# An antibody against a Streptomyces helicase-like protein

The target, a putative helicase-like protein from Streptomyces, possibly a single domain: MEQSAAVPAGVPGLAKMTAFERGIAALAQYTTREGHAKVPRKHEENLHPAGGGDPVMVRLGVWLSNTKSRRTKLTSEQVTTLAGPGLDWA

The starting antibody Fv: VH: EVQLLESGGDLIQPGGSLRLSCAASGVTISDYWMSWVRQAPGKGLEWVSIIYTDGSTDYADSVKGRFTISRDNSKNTLYLQMHSLRAEDTAVYYCARVMVLGILDVWGKGTTVTVSS VL: DIVMTQSPSFLSASVGDRVTITCRASQGISIGLAWYQQKPGKAPKLLIQAAFVLQSGVPSRFSGSGSGTEFTLTISSLQPEDFATYYCQQTLRLPRTFGQGTKVEIK

The predicted pose of the binder on its target:
């Protein structure tokens, strides 16, 4: 049986993830579901901890916009990780 | 449905040249980063080259100076021009679409290049 | 280059077994890891990105975990269609290097 209407697989170690890592996980979850990276500015994406507990809401659209504005403060590795079609600053 | 179809693989002698093509349907390849990945017989996957949406390119050290990735947007086709082929270039060559976060979410079926004297 | 090392290189298992494949990075890659499945004669198929995010259509018996330098792919109850070679790939920096592969065979 496929994961329709599905609760996304729980995120291991969510509580210990950095804000950047949570952004990456949320983006990965979004793009997997939607098939593209055109995230609306107001979009919020929930990350569900493995083993239960309250979800962590990521303001993904705002996060992407802010990260683009602050790209000069990112490490080269962070820029490379985010690089892709639709993320034109990398 | 996005589909990538490679062609142009052949048996060729060392020092020879060959051009691989990757015809795409269901996607406009100029909107995405595109990559070539190869797999030698019985071996693992090796990244070869990438072309970015702005037309800039990068290559693995093992092929730099010998291979050229390009695309023809009017034909929706990706190319890999190979020169100075060596035995170690023998592989199945895949084209793949590169999505955000650097993952290869769509692959072609591959085309086989054999470099043998 | 970031070297990705998988273990084991070969794994013999029966249907129903729990299978764990390990991928180790030569330096920290945060959660920048993907897993691919490749069946004989076929192209690789993306299973997991960002260490643990399953792709659409991938059965829930597949899971990923890890961060930094050590990562695992787990198949909770191996099915006949899961006999394949599995590759990890780091996605932190260029070149985006692959592990050498883990072949899962019928016992």
């Amino acid at each position: 049986m496929e994961q329709s209407a599905a609760v996304p697989a729980g995120v291991p170690g969510l509580a210990k993830m950095t804000a950047f890592e949570r952004g990456i996980a949320a983006l990965a979850q979004y793009t997997t579901r939607e098939g593209h990276a055109k995230v609306p500015r107001k979009h919020e994406e929930n990350l569900h901890p493995a083993g239960g507990g309250d979800p962590v809401m990521v303001r993904l659209g705002v996060w992407l916009s802010n990260t683009k504005s602050r790209r000069t403060k990112l490490t080269s590795e962070q820029v490379t990780t985010l690089a892709g079609p639709g993320l034109d600053w990398a | 449905e996005v589909q990538l179809l490679e062609s142009g693989g052949d048996l060729i002698q060392p020092g020879g040249s060959l051009r691989l093509s990757c015809a795409a349907s269901g996607v406009t390849i100029s909107d995405y980063w595109m990559s070539w990945v190869r797999q030698a017989p019985g071996k693992g996957l090796e990244w070869v080259s990438i072309i970015y949406t702005d037309g800039s390119t990068d290559y693995a050290d093992s092929v730099k100076g010998r291979f050229t990735i390009s695309r023809d947007n009017s034909k929706n086709t990706l190319y890999l021009q190979m020169h100075s082929l060596r035995a170690e270039d023998t592989a199945v060559y895949y084209c793949a679409r590169v999505m955000v976060l650097g993952i290869l979410d769509v692959w072609g079926k591959g085309t086989t290049v054999t470099v043998s004297s | 280059d970031i070297v990705m090392t998988q273990s084991p290189s070969f794994l013999s298992a029966s249907v129903g077994d729990r299978v764990t494949i390990t991928c180790r990075a030569s330096q920290g890659i945060s959660i920048g890891l993907a897993w691919y499945q490749q069946k004989p004669g076929k192209a690789p198929k993306l299973l997991i990105q960002a260490a643990f995010v399953l792709q659409s259509g991938v059965p829930s018996r597949f899971s990923g975990s890890g961060s930094g330098t050590e990562f695992t792919l787990t198949i909770s109850s191996l099915q006949p269609e899961d006999f394949a070679t599995y590759y990890c790939q780091q996605t932190l920096r260029l070149p985006r290097t692959f592990g050498q592969g883990t072949k899962v065979e019928i016992k």

The site comprised a helix running through E21 to T32, a neighboring stretch around V11 to M17, and a helix and loop spanning E77 to L87. Antibody residues are labelled heavy or light and numbered sequentially along each chain; unlabelled residues belong to the target. All structures and binding effects here were computed, and none was measured. Each variant was compared with the baseline, the best design up to that point.

## CDR-L2 and its neighbors

The first variant was light V53R, at a CDR-L2 valine that packed against A28. The predicted effect was negative. The arginine kept A28, reached Q29 and T32, and hydrogen-bonded to Q29, while heavy V100 traded T31 for L27. Burying part of a long, charged side chain may have cost more than the new bond repaid.

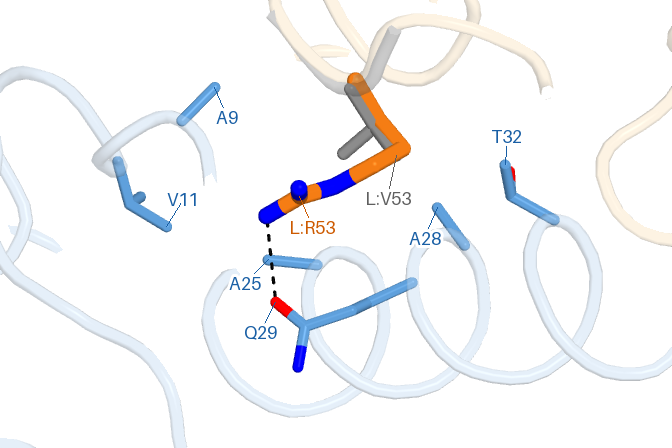
Light V53R near A28, Q29 and T32, with the old side chain gray, the new one orange and target residues blue. Only one of the repeated predictions is pictured each time, with dashes for its possible hydrogen bonds; the text goes by what most predictions agree on, which may be fewer bonds.

Heavy V100I, light A50L and light R96Y came together. Heavy V100, in CDR-H3, lay against T31, A37, G84, P85 and L87; light A50 grazed A28; and light R96 hydrogen-bonded to the T80 backbone. This variant had a strongly negative predicted effect. Its placement on the target was too uncertain to interpret, so no substitution could be singled out.

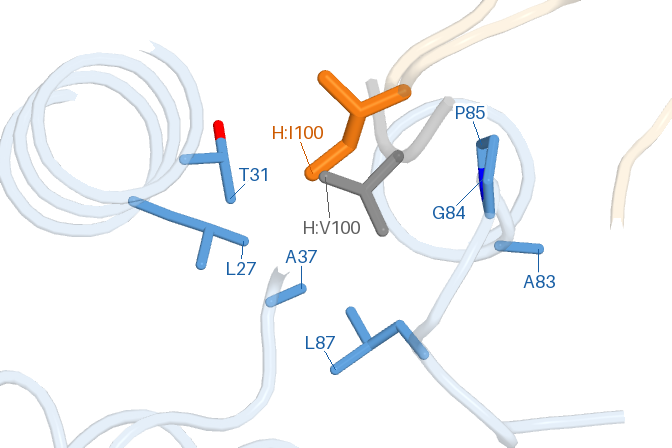
Heavy V100I with T31, A37, G84, P85 and L87.

Light F52R, light L54V and light L94M followed. The phenylalanine contacted V11, P12, M17 and A25, whereas the leucines only brushed T32 and T80, respectively. The predicted effect was strongly negative. Light R52 touched M17 and bonded to the P12 backbone but lost V11 and A25; light V54 met A9, and light M94 made no lasting contact. The antibody shifted, and light S30 lost its hydrogen bond to E21. Replacing an aromatic ring with a charge on a nonpolar patch was a plausible cause.

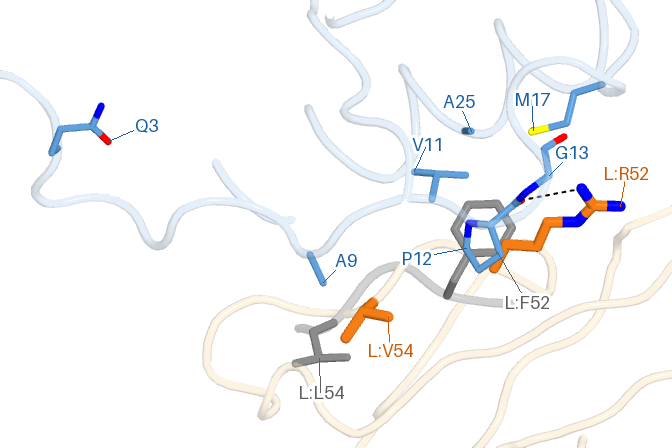
Light F52R and light L54V with A9, V11, P12, M17 and A25.

## CDR-L3 and the E77 helix

Light L92I altered a leucine resting on E77. Its predicted effect was positive, and it entered the baseline. The isoleucine still packed on E77, and light S30 gained packing against E21. Branching nearer the backbone may have settled the light-chain loops, although the contacts changed too little to establish this.

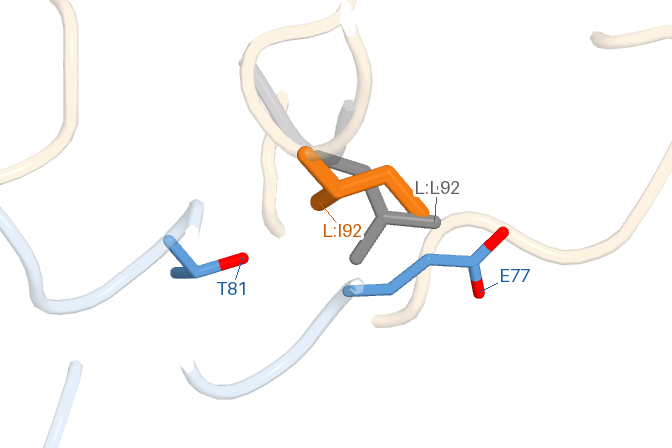
Light L92I beside E77 and T81.

## Small side chains around the site

Light A50G removed a methyl group that lightly touched I24 and A28. The predicted effect proved negative. Glycine made no stable contact, and light I31 lost its packing on E21. The methyl probably filled a small space or restrained the loop.

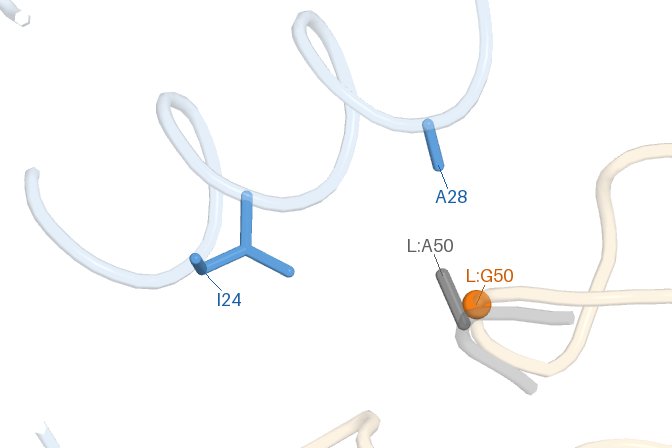
Light A50G facing I24 and A28.

Light S56D replaced a serine that, in this baseline, only skimmed A5 and T32. The predicted effect was neutral, and serine stayed. Aspartate barely reached T32, suggesting that its charge found no partner.

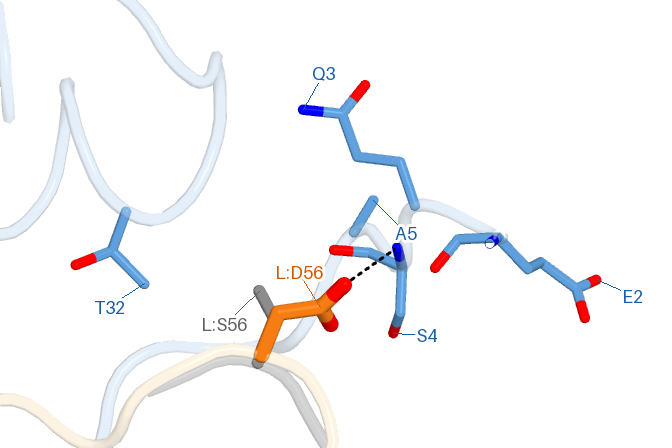
Light S56D near A5 and T32.

Heavy T53S changed a CDR-H2 threonine hydrogen-bonded to D88. With a neutral predicted effect, it was not kept. Serine scarcely touched D88, while light I31 picked up M17. The peripheral hydrogen bond seemed to contribute little.

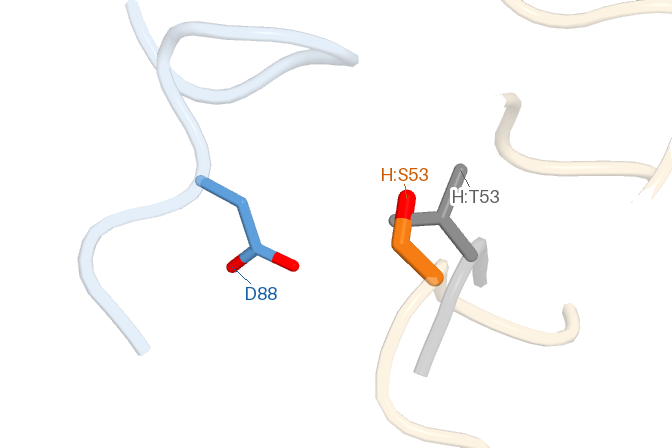
Heavy T53S beside D88.

## Nonpolar contacts of both chains

Light F52I replaced the ring lying across V11, P12, M17 and A25. On its own, it had a large negative predicted effect. Isoleucine retained V11, P12 and M17 but lost A25, and light V53 gained Q29. Being hydrophobic was evidently insufficient: the ring's breadth probably let it bridge this stretch and the helix.

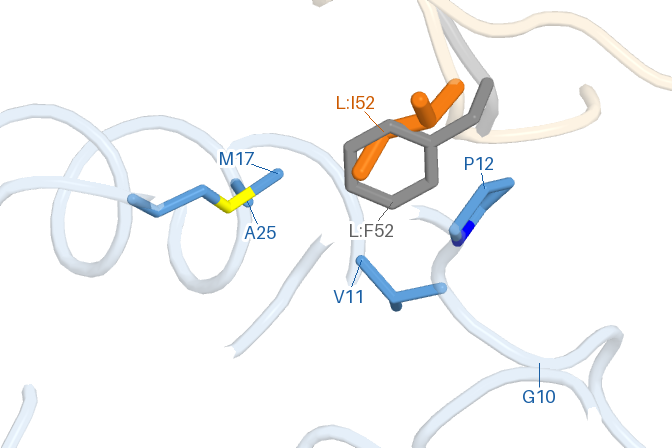
Light F52I with V11, P12, M17 and A25.

The next variant combined heavy W33F, heavy I103P and light R96H. The CDR-H1 tryptophan covered A83, G84 and P85, the isoleucine had no persistent contact, and the arginine now just grazed T80. The predicted effect was sharply negative. The antibody moved: heavy F33 missed A83, heavy Y32 lost P85, heavy V100 lost T31 and heavy L101 lost T81. Light H96 only brushed T80 and T81. Proline, though not touching the target, may have distorted CDR-H3, but its role was not isolated.

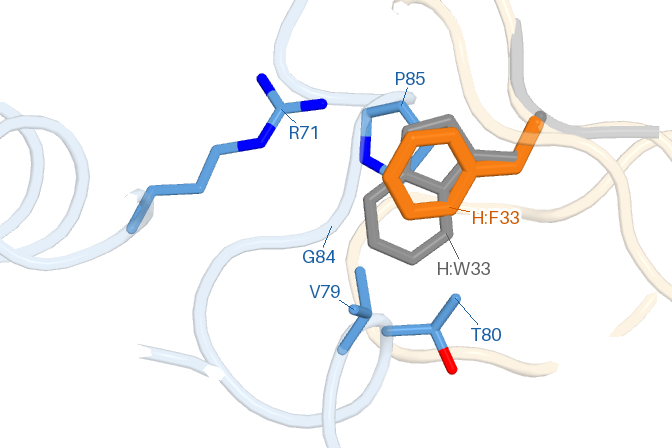
Heavy W33F near T80, G84 and P85, with the old antibody laid onto the new pose.

Heavy D31N, heavy L101S and light I31L were tested jointly. The aspartate skimmed P85; the leucine nestled among I24, L27, A28, T81 and L82; and the isoleucine contacted E21, I24 and A25. A large negative effect was predicted. Heavy N31 still skimmed P85, and light L31 lost A25. Heavy S101 formed backbone hydrogen bonds to T81 and A83 but gave up I24, L27, A28 and L82. Those bonds probably could not compensate for vacating the hydrophobic groove between the helices.

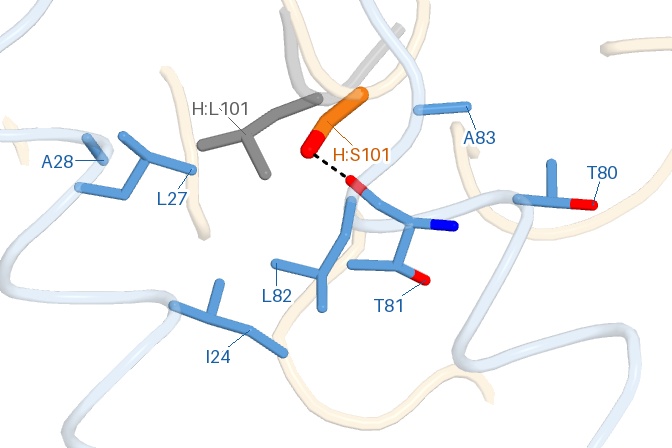
Heavy L101S among I24, L27, A28, T81, L82 and A83.

Light I31T changed the CDR-L1 isoleucine on E21, I24 and A25. Here the predicted effect was negative. Threonine barely reached I24, and light S30 lost its packing on E21. The smaller, more polar side chain apparently left this helix face poorly covered.

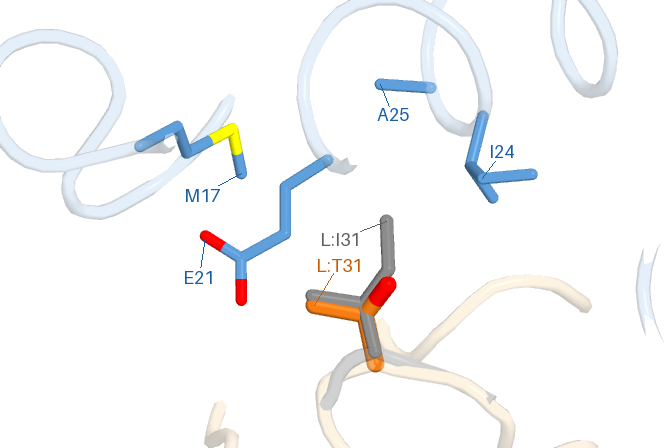
Light I31T facing E21, I24 and A25.

## The rim of the interface

Heavy G102Q, light V53I and light S56K came next. The glycine had no regular contact, the valine lay on A28, and the serine skimmed A5 and T32. Together they had a positive predicted effect and were carried forward. Heavy Q102 hydrogen-bonded to the backbones of T80 and A83, light I53 added Q29, and light K56 packed on R33 and bonded to its backbone. The longer polar side chains probably reached backbone groups without sacrificing existing packing, though their individual contributions were unknown.

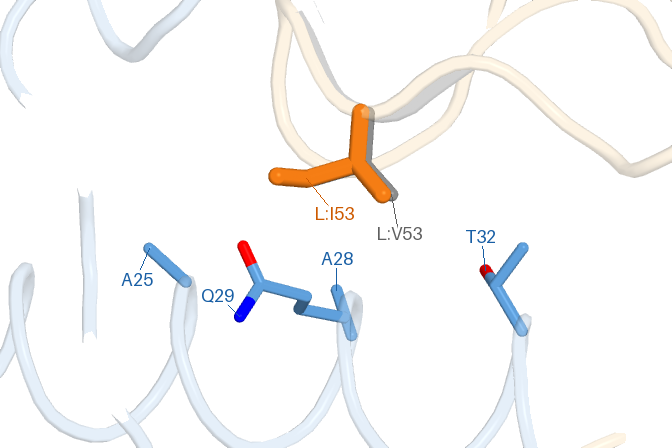
Light V53I with A25, A28, Q29 and T32.

Heavy W33F returned with heavy Y52R, heavy D54G and light I53T. The tryptophan covered A83, G84 and P85, the two CDR-H2 residues had no sustained contacts, and the isoleucine touched A28 and Q29. The predicted effect was positive, so all four joined the baseline. Heavy F33 held A83 and G84, light T53 kept only A28, and heavy Q102 gained packing on T81. Heavy R52 and heavy G54 remained out of steady contact, leaving the gain poorly explained. The earlier setback involving heavy W33F thus probably depended on its context.

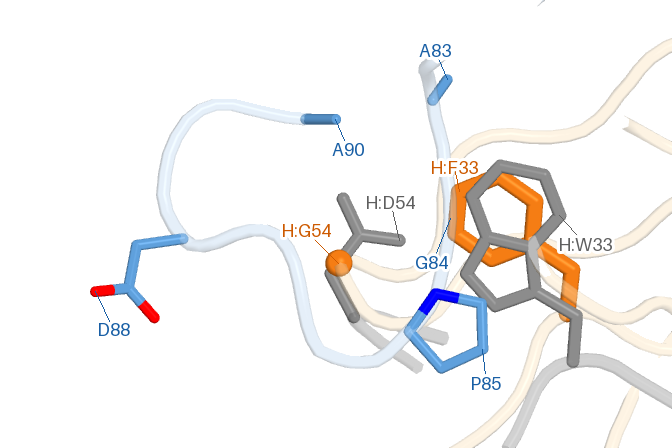
Heavy W33F and heavy D54G near A83, G84, P85 and D88.

## The A83 loop and the A28 helix

Heavy F33K, light L54F and light I92L changed residues that, respectively, covered A83 and G84, grazed T32 and packed on E77. Their combined predicted effect was strongly negative. Heavy K33 kept only A83, light F54 met A9, and light L92 stayed on E77. Losing the ring over G84 and undoing the favorable isoleucine could both have contributed.

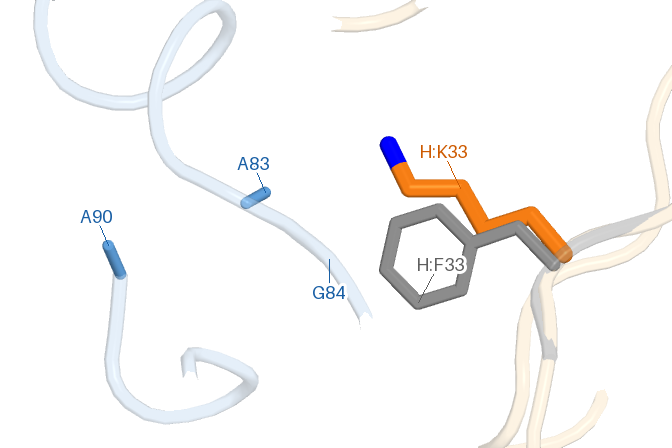
Heavy F33K with A83, G84 and A90.

Another variant carried heavy F33L, heavy V100F and light F52Y. Heavy F33 lay on A83 and G84, heavy V100 on T31, A37 and L87, and light F52 on V11, P12, M17 and A25. The predicted effect was large and negative. Heavy L33 lost A83, heavy F100 exchanged L87 for H36 and P85, and light Y52 lost A25. Any of these might have spoiled the fit; notably, every replacement for light F52 had lost A25.

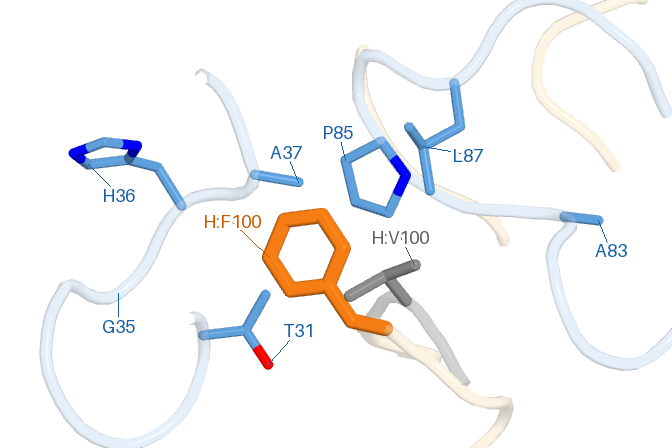
Heavy V100F among T31, H36, A37, P85 and L87.

Light A50L, now alone, enlarged the alanine that grazed I24 and A28. It produced a negative predicted effect. Leucine packed on both, but light I31 lost A25, suggesting crowding. With glycine also disfavored, this space seemed sized for a methyl group.

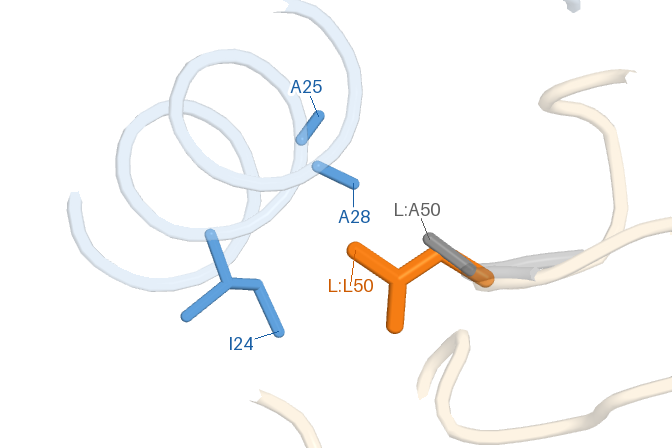
Light A50L against I24, A25 and A28.

## What the target wants

The best design carried heavy W33F, Y52R, D54G and G102Q, and light V53T, S56K and L92I. Its interface was modelled with confidence, and the predicted effect relative to the start was strongly positive.

Its sequence: VH: EVQLLESGGDLIQPGGSLRLSCAASGVTISDYFMSWVRQAPGKGLEWVSIIRTGGSTDYADSVKGRFTISRDNSKNTLYLQMHSLRAEDTAVYYCARVMVLQILDVWGKGTTVTVSS VL: DIVMTQSPSFLSASVGDRVTITCRASQGISIGLAWYQQKPGKAPKLLIQAAFTLQKGVPSRFSGSGSGTEFTLTISSLQPEDFATYYCQQTIRLPRTFGQGTKVEIK

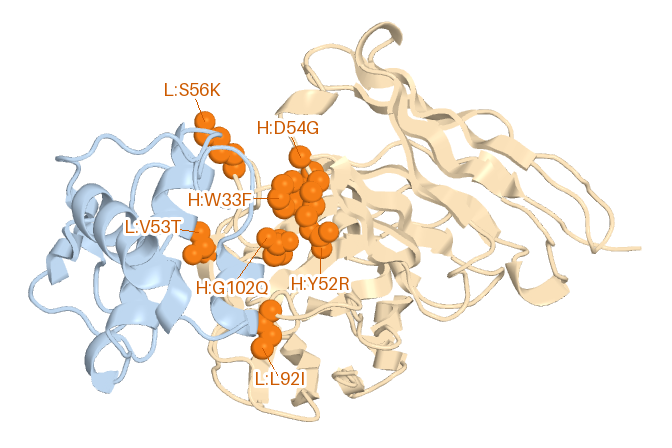
The whole final complex, with the target pale blue, the antibody pale orange and side chains differing from the start as orange spheres.

The predictions favored a closely fitted nonpolar core. Single substitutions supported phenylalanine at light 52 across V11, P12, M17 and A25, isoleucine at light 31 on the E21 helix, alanine at light 50, and isoleucine at light 92 on E77. Combined variants suggested, less directly, keeping leucine at heavy 101 between the helices, valine at heavy 100, and an aromatic ring at heavy 33 over A83 and G84.

Around that core, the favored design used heavy Q102 and light K56 to reach target backbone, and retained polar links from light S30 to E21, light Q49 and light Q55 to T32, and light R93 to E77. The predictions argued against arginine at light 53, where compact, uncharged residues were tolerated, against shrinking or enlarging light A50, and against trading nonpolar packing for hydrogen bonds.